# Minibinder design against a DinB-like domain-containing protein

The target is a DinB-like domain-containing protein from unclassified Acidobacteriota.

Target sequence: MSLANNIQAIQTILEGVTGVENVYDTVRNWQTEKQFRDGAATPGGGIQFWFLTRESTAAEDLGPRLTARRHTVALHGYTALSDAAASEKTFQALVESVVTALGADRQLNQTARHSGPAQVRAVDFRIVSNVLCHHAEIALVVEDKPA

Starting binder sequence: ENYYDILKKKKSKYYKKATRIIDKLLKILKKPHPSKKDKRLKRRLIRKLEKHVRKNRSKFTKNDAKYFLYMVKGFRNQ

Modelled complex:
Amino acid sequence: MSLANNIQAIQTILEGVTGVENVYDTVRNWQTEKQFRDGAATPGGGIQFWFLTRESTAAEDLGPRLTARRHTVALHGYTALSDAAASEKTFQALVESVVTALGADRQLNQTARHSGPAQVRAVDFRIVSNVLCHHAEIALVVEDKPA
Amino acid sequence: ENYYDILKKKKSKYYKKATRIIDKLLKILKKPHPSKKDKRLKRRLIRKLEKHVRKNRSKFTKNDAKYFLYMVKGFRNQ
Repeated sequence: MSLANNIQAIQTILEGVTGVENVYDTVRNWQTEKQFRDGAATPGGGIQFWFLTRESTAAEDLGPRLTARRHTVALHGYTALSDAAASEKTFQALVESVVTALGADRQLNQTARHSGPAQVRAVDFRIVSNVLCHHAEIALVVEDKPA
Repeated sequence: ENYYDILKKKKSKYYKKATRIIDKLLKILKKPHPSKKDKRLKRRLIRKLEKHVRKNRSKFTKNDAKYFLYMVKGFRNQ
């Protein structure tokens, strides 16, 4: 079964990575700076959050009673800059840790036939609620289990 | 206190020009439906900010200049 189970497995994998905080299984649109900080704060007082979204699903008929589904899941990670020099290397290392963790479980806790490898599409900067953040986009193709 | 709030407290005219441009850009980003004129102004202000920081590089600390240039990249991705 299902995309929701695939997303939850990815969320669990990310939550196991040291330095990953505040993983959401859907896009977050905070209306105020307080809401943003409440939803994205780390225990150490910084800002770190991730959200997961399904970008697309391709369906392919493999036989009369067999339909394969292949999801492209986008992982978006954000860390506020606290020091321009130190935070970039730390963020790149965090992205590498997430990629490694996703590669260590190619079946997403048995919710998928196959996943990955993870593709880092971009590492750039974004402004979220007036806060400059490092941003990464990671794509993961997930071949879901048929019914 | 975020790092941008610290930069806004600097008394240098070079810092003040950079933060004034950034505040205009932040105001545009708050608009849910920016006009074509807003989008053109945004592009112009991003270029102006980048040029100002690079031309006057010696008037900023290394870290502050990098932060402003990272903001330029951030605004381009919006």

All structures and binding effects described here are computed rather than measured, so however plausible, they remain predictions.

## 1. Binder position 74

Mutating glycine 74 to alanine gives a variant predicted to bind more tightly than the starting design. In the binder's fourth helix, Gly74 only grazes the target's strand residues Phe125, Arg126 and Ile127, whereas alanine packs against all three. Binder Leu26 and Met71 also gain contact with Ile127, and Gln78 with Arg126. The added methyl group probably fills a small gap and may steady the helix. This variant becomes the current lead.

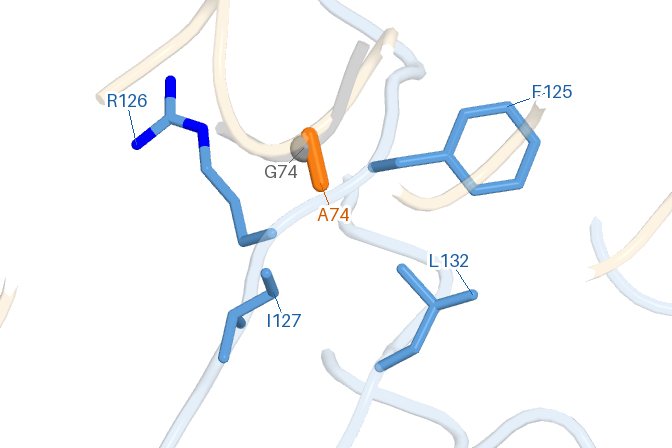
Glycine 74 to alanine beside target Phe125, Arg126, Ile127 and Leu132, with the old side chain gray, the new one orange and target residues blue. Dashes in these pictures mark polar contacts in a single prediction; the description keeps to bonds found in a majority of the models.

## 2. Binder position 71

With methionine 71 changed to valine, predicted binding is far weaker than for the current lead. Met71, on the fourth helix, rests against target Ile127 and Leu132, but the variant cannot be placed reliably on the target. Valine is shorter and branches next to the backbone, so it may fit this hydrophobic patch poorly.

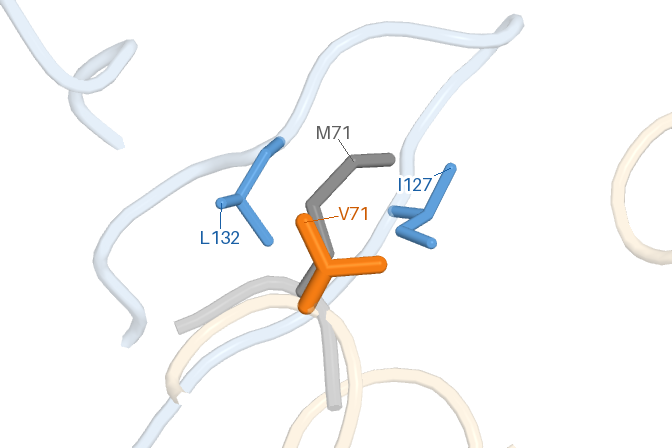
Methionine 71 to valine, with target Ile127 and Leu132.

## 3. Binder positions 3 and 26

Tyrosine 3 to phenylalanine, together with leucine 26 to aspartate, is inferior by the score. In the first helix, Phe3 keeps tyrosine's contact with target Asp83. In the second, Leu26 packs against target Ile127 and Asn130, while aspartate leaves Ile127 to contact Ser129 and Asn130 and hydrogen-bond to their backbone.

Binder Asp5 gains a salt bridge to target Arg37, but binder Lys73 loses its packing on target Phe125, and Asn77 its hydrogen bond to that residue's backbone. The new polar contacts may not repay the lost packing, though neither mutation is tested alone.

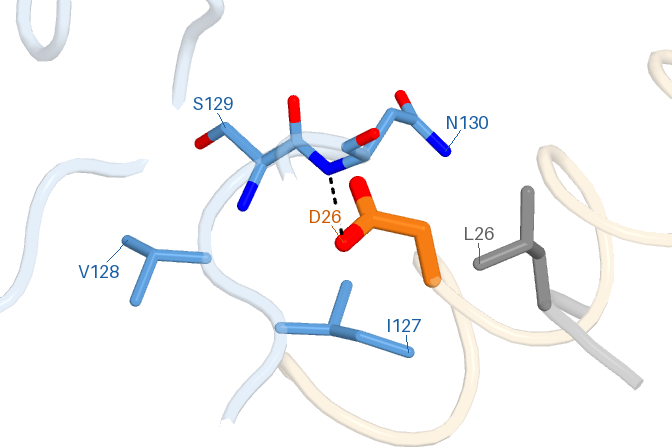
Leucine 26 to aspartate, with target Ile127, Val128, Ser129 and Asn130.

## 4. Binder positions 67 and 74

A variant combining tyrosine 67 to glutamine with alanine 74 to serine is predicted to bind much more weakly. In the current lead, Tyr67 lies against target Leu132 and Ala74 against target Phe125 to Ile127. No dependable binding arrangement emerges for the variant. Both mutations put polar groups on the packing face of the fourth helix, and either could be responsible.

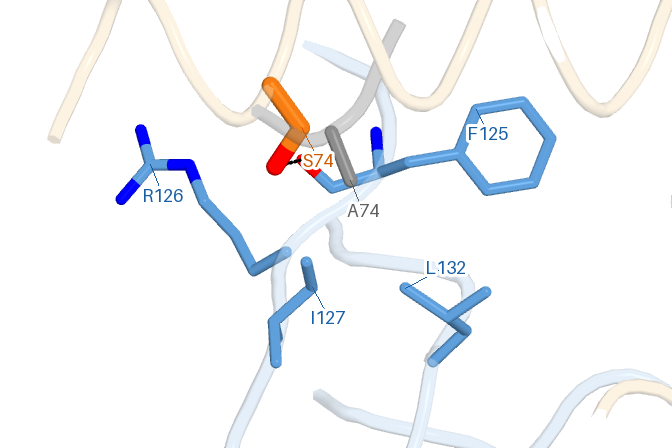
Alanine 74 to serine, with target Phe125, Arg126, Ile127 and Leu132.

## 5. Binder position 26

Changing leucine 26 to isoleucine leaves the score essentially level, and the current lead stands. Isoleucine keeps the contact with target Asn130 but not with Ile127. Binder Asn2, Tyr4 and Asp5 gain interactions with Asn130, while Asn77 loses its hydrogen bond to target Phe125. These shifts may roughly cancel.

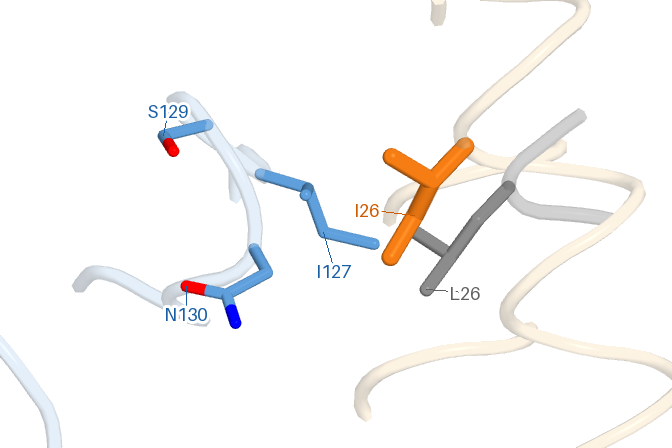
Leucine 26 to isoleucine, with target Ile127, Ser129 and Asn130.

## 6. Binder positions 26 and 77

Pairing leucine 26 to lysine with asparagine 77 to glutamine proves far inferior by the score. The variant's position on the target is too uncertain to read contacts from. Lysine brings a charge where leucine meets target Ile127. Glutamine lengthens a residue that packs against target Asp124 and Arg126 and hydrogen-bonds to the Phe125 backbone. Either could disturb the fit.

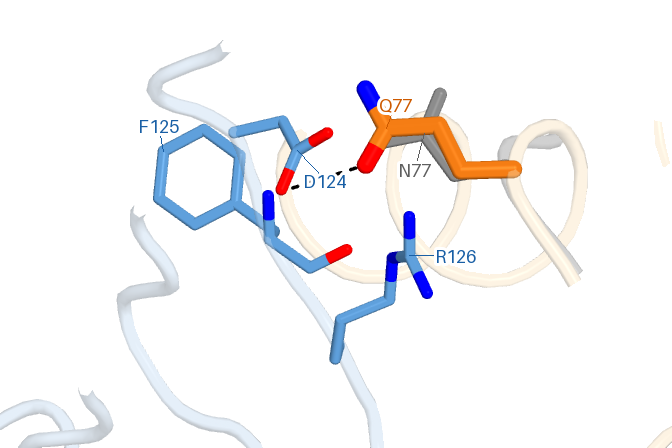
Asparagine 77 to glutamine, with target Asp124, Phe125 and Arg126.

## 7. Binder positions 1 and 3

Glutamate 1 to alanine plus tyrosine 3 to tryptophan makes little difference to predicted binding, and neither is kept. Glu1 only brushes target Arg37, and alanine has no lasting contact. Trp3 adds target Ser82 to tyrosine's contact with Asp83, so this loop seems to accommodate a larger ring without evident benefit.

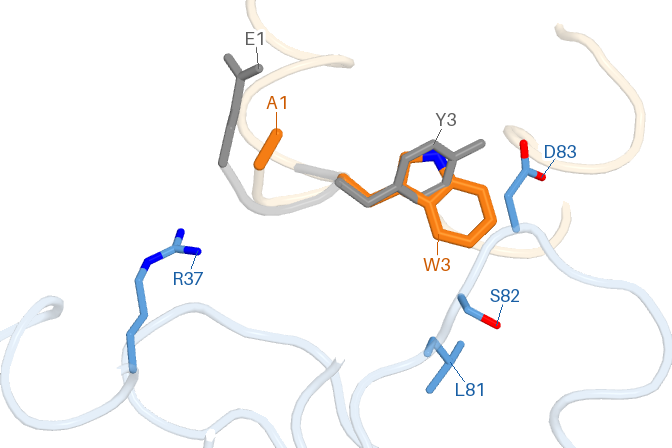
Tyrosine 3 to tryptophan and glutamate 1 to alanine, with target Arg37, Leu81, Ser82 and Asp83.

## 8. Binder position 74

Replacing alanine 74 with glutamate yields a variant predicted to bind far more weakly. Alanine sits directly against target Phe125, Arg126 and Ile127, and with glutamate no convincing complex is found. A space suited to a methyl group probably cannot take a long, charged side chain, even with Arg126 nearby.

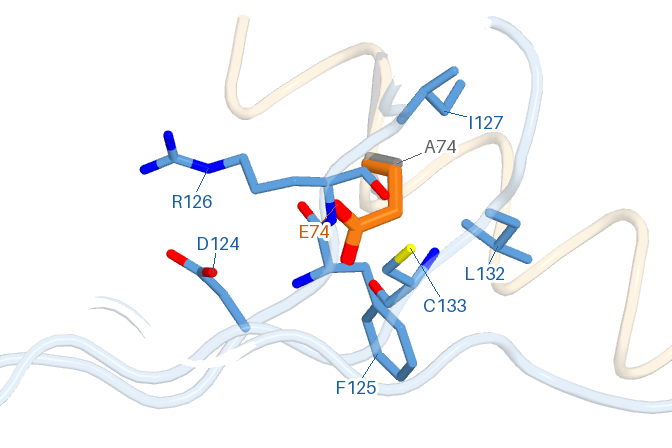
Alanine 74 to glutamate, laid onto the earlier design's pose, with target Asp124 to Ile127, Leu132 and Cys133.

## 9. Binder positions 26 and 70

The score rates leucine 26 to phenylalanine, combined with tyrosine 70 to tryptophan, as inferior. Phe26 retains leucine's contacts with target Ile127 and Asn130. On the fourth helix, Trp70 keeps tyrosine's packing against target Leu81 and Phe125 and adds Ala84, Glu88 and His134. However, binder Lys73 and Asn77 lose their respective packing and hydrogen bond with Phe125. The extra bulk, at either site, may nudge the helix off the target strand.

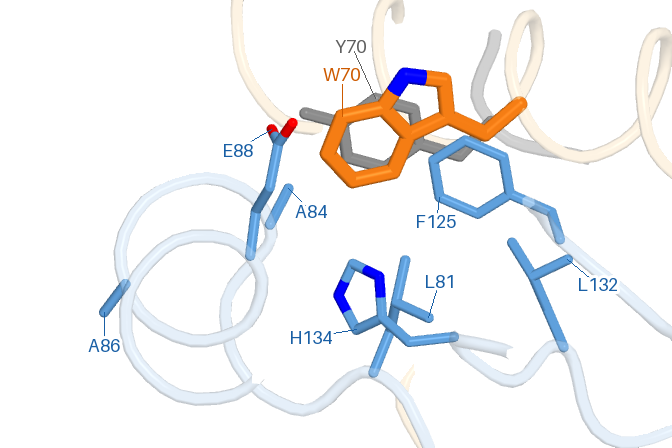
Tyrosine 70 to tryptophan, with target Leu81, Ala84, Glu88, Phe125, Leu132 and His134.

## 10. Binder positions 11 and 17

Lysine 11 to aspartate, along with lysine 17 to arginine, is superior by the score. Neither position, one in a loop and one in the second helix, touches the target consistently before or after, and binder Met71 loses contact with target Ile127. The contacts therefore do not explain the gain, although an effect on the lysine-rich binder's charge or fold is possible. Both mutations join Ala74 in the current lead.

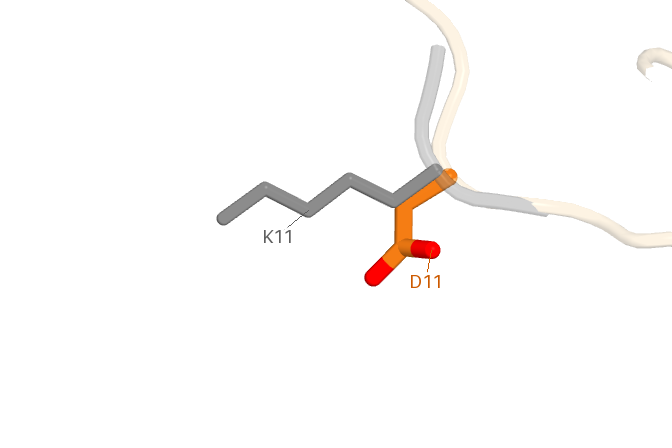
Lysine 11 to aspartate, with no target residue near enough to be drawn.

## 11. Binder position 74

Alanine 74 to glutamate, now made in the updated lead, is again far inferior by the score. Alanine's packing against target Phe125 to Ile127 gives way to an uncertain placement of the binder. The repeat supports the inference that this site cannot hold a large, charged group.

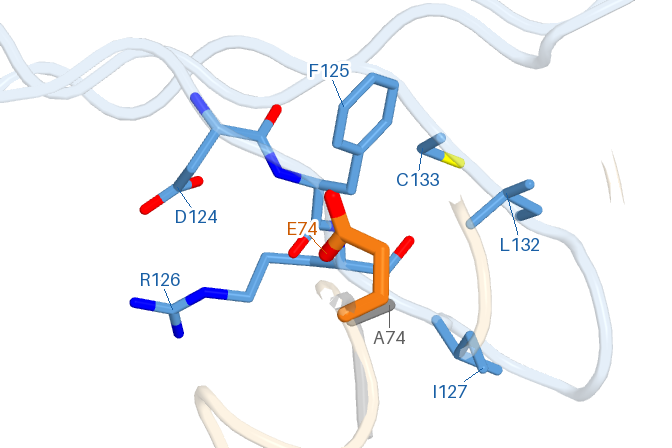
Alanine 74 to glutamate, overlaid on the earlier design's pose, with target Asp124 to Ile127, Leu132 and Cys133.

## 12. Binder position 71

Predicted binding becomes much weaker when methionine 71 is mutated to isoleucine. Both residues pack against target Leu132, but binder Asn77 loses its hydrogen bond to target Phe125 and its contact with Arg126. Isoleucine, like valine, branches next to the backbone. The two results suggest that hydrophobicity is not enough, and that methionine's slim, flexible shape helps seat the helix.

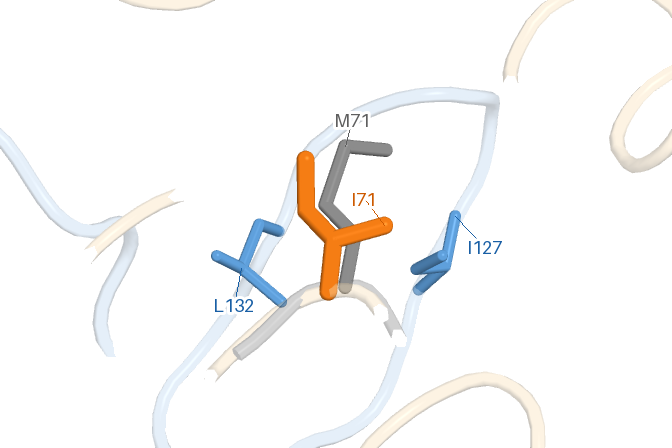
Methionine 71 to isoleucine, with target Ile127 and Leu132.

## 13. Binder position 78

The glutamine 78 to leucine variant is predicted to bind far more weakly. Gln78, the binder's last residue, packs against target Arg126 and Ile127 and hydrogen-bonds to the Ile127 backbone. With leucine, the complex cannot be modelled with confidence. Its side chain cannot form hydrogen bonds, so the mutation probably removes an anchor on the target strand.

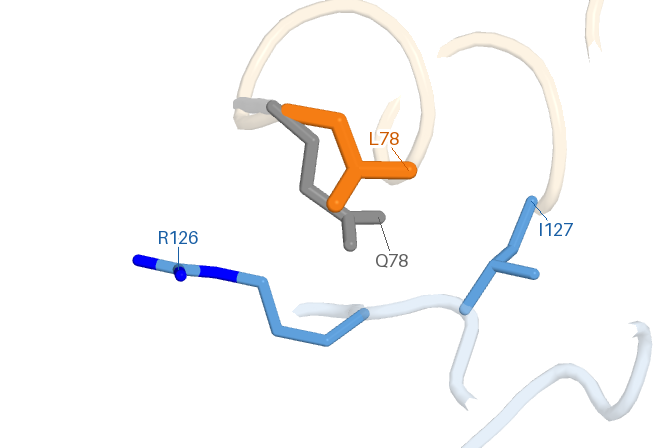
Glutamine 78 to leucine, superimposed on the earlier design's pose, with target Arg126 and Ile127.

## 14. Binder position 26

By the score, leucine 26 to tyrosine is inferior to the current lead. Leucine here contacts only target Asn130, while tyrosine also reaches Ile127 and hydrogen-bonds to the Asn130 backbone. Binder Gln78, however, loses its packing against target Arg126. As may be true of phenylalanine, the ring could gain local contact at a cost to the fit elsewhere.

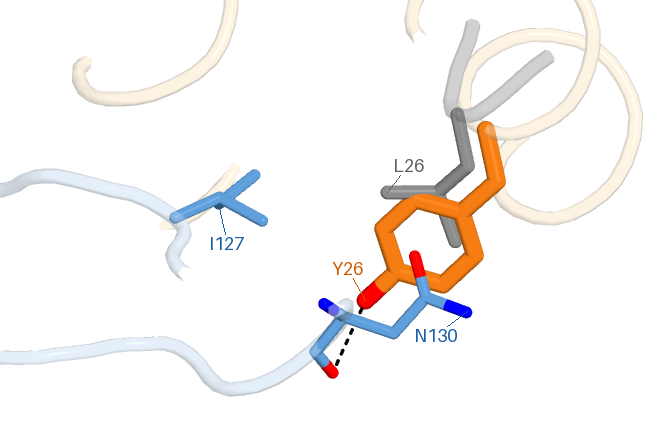
Leucine 26 to tyrosine, with target Ile127 and Asn130.

## 15. Binder position 75

Mutating phenylalanine 75 to tryptophan makes predicted binding much weaker. Either ring packs from the fourth helix against target Ile127, but with tryptophan the binder shifts. Binder Leu29 loses Ile127, and Asn2 and Asn77 lose their hydrogen bonds to the backbone of target Asn130 and Phe125, respectively. The larger ring seems too bulky for the cluster around Ile127.

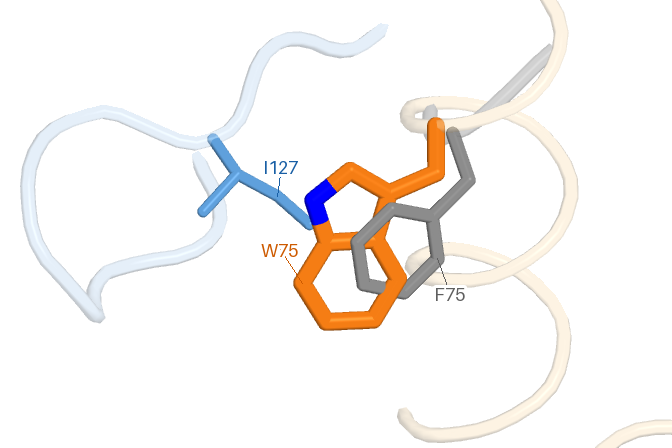
Phenylalanine 75 to tryptophan, with target Ile127.

## 16. Binder position 1

Glutamate 1 to glutamine scores about even with the current lead and is not carried forward. Glu1 has no persistent target contact, and glutamine only skims target Arg37 and Gly45. Binder Met71 regains target Ile127 without apparent benefit. The first residue seems to contribute little.

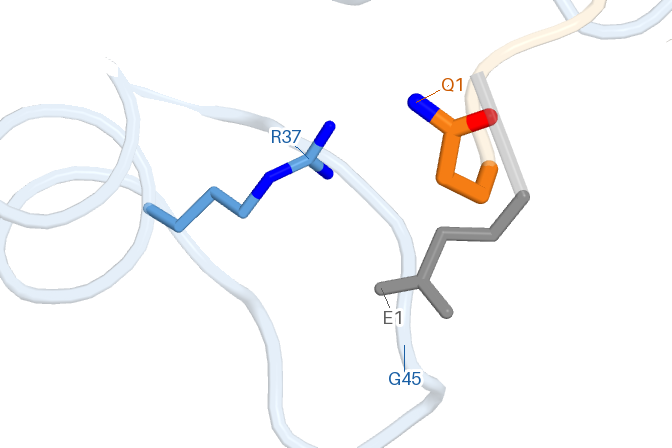
Glutamate 1 to glutamine, with target Arg37 and Gly45.

## 17. Binder position 66

With lysine 66 changed to leucine, the variant is predicted to bind more tightly and becomes the current lead. On the fourth helix, lysine hardly reaches target Ala84, whereas leucine packs against Ala85. Binder Asn63 also gains a hydrogen bond to the Ala84 backbone. A nonpolar side chain probably suits these loop alanines better than a charged one and lets the helix settle against them.

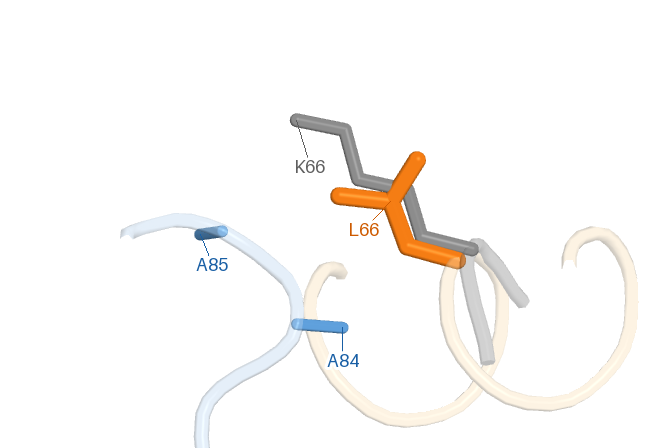
Lysine 66 to leucine, with target Ala84 and Ala85.

## The resulting design

The best design carries glycine 74 to alanine, lysine 11 to aspartate, lysine 17 to arginine and lysine 66 to leucine. It is far superior to the starting design by the score, and its interface is predicted with confidence.

Final binder sequence: ENYYDILKKKDSKYYKRATRIIDKLLKILKKPHPSKKDKRLKRRLIRKLEKHVRKNRSKFTKNDALYFLYMVKAFRNQ

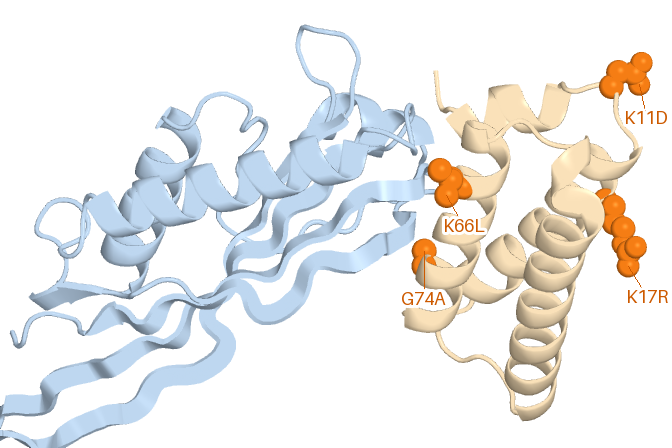
The whole final complex, with the target pale blue, the binder pale orange and side chains that differ from the start as orange spheres.

## What this target wants from a binder

The predictions favor a helix fitted closely against the target's strand residues Phe125 to Ile127 and Leu132. On the binder, that means a small alanine at 74, a flexible methionine at 71 and a phenylalanine at 75. Binder Tyr67 and Tyr70 cover target Leu81, Leu132 and Phe125 between them, though each is changed only alongside another mutation. From the second helix, binder Leu26 and Leu29 add packing around target Ile127, and isoleucine is tolerated at 26.

At the edges, the modelled interface uses amides that can hydrogen-bond to the target's backbone: binder Asn77 and Gln78 at the strand, and Asn63 at the loop containing target Ser82 and Ala84. Leucine is favored over lysine at binder position 66, beside target Ala85. The binder's Asp11 and Arg17 help as a pair, for reasons the contacts leave open.

The predictions argue against glutamate at binder position 74, valine or isoleucine at 71, tryptophan at 75 and leucine at 78. They also disfavor tyrosine at 26 and, less certainly, phenylalanine or a charge there. Extra contacts from a larger side chain are not expected to help if they loosen the fit along the target strand.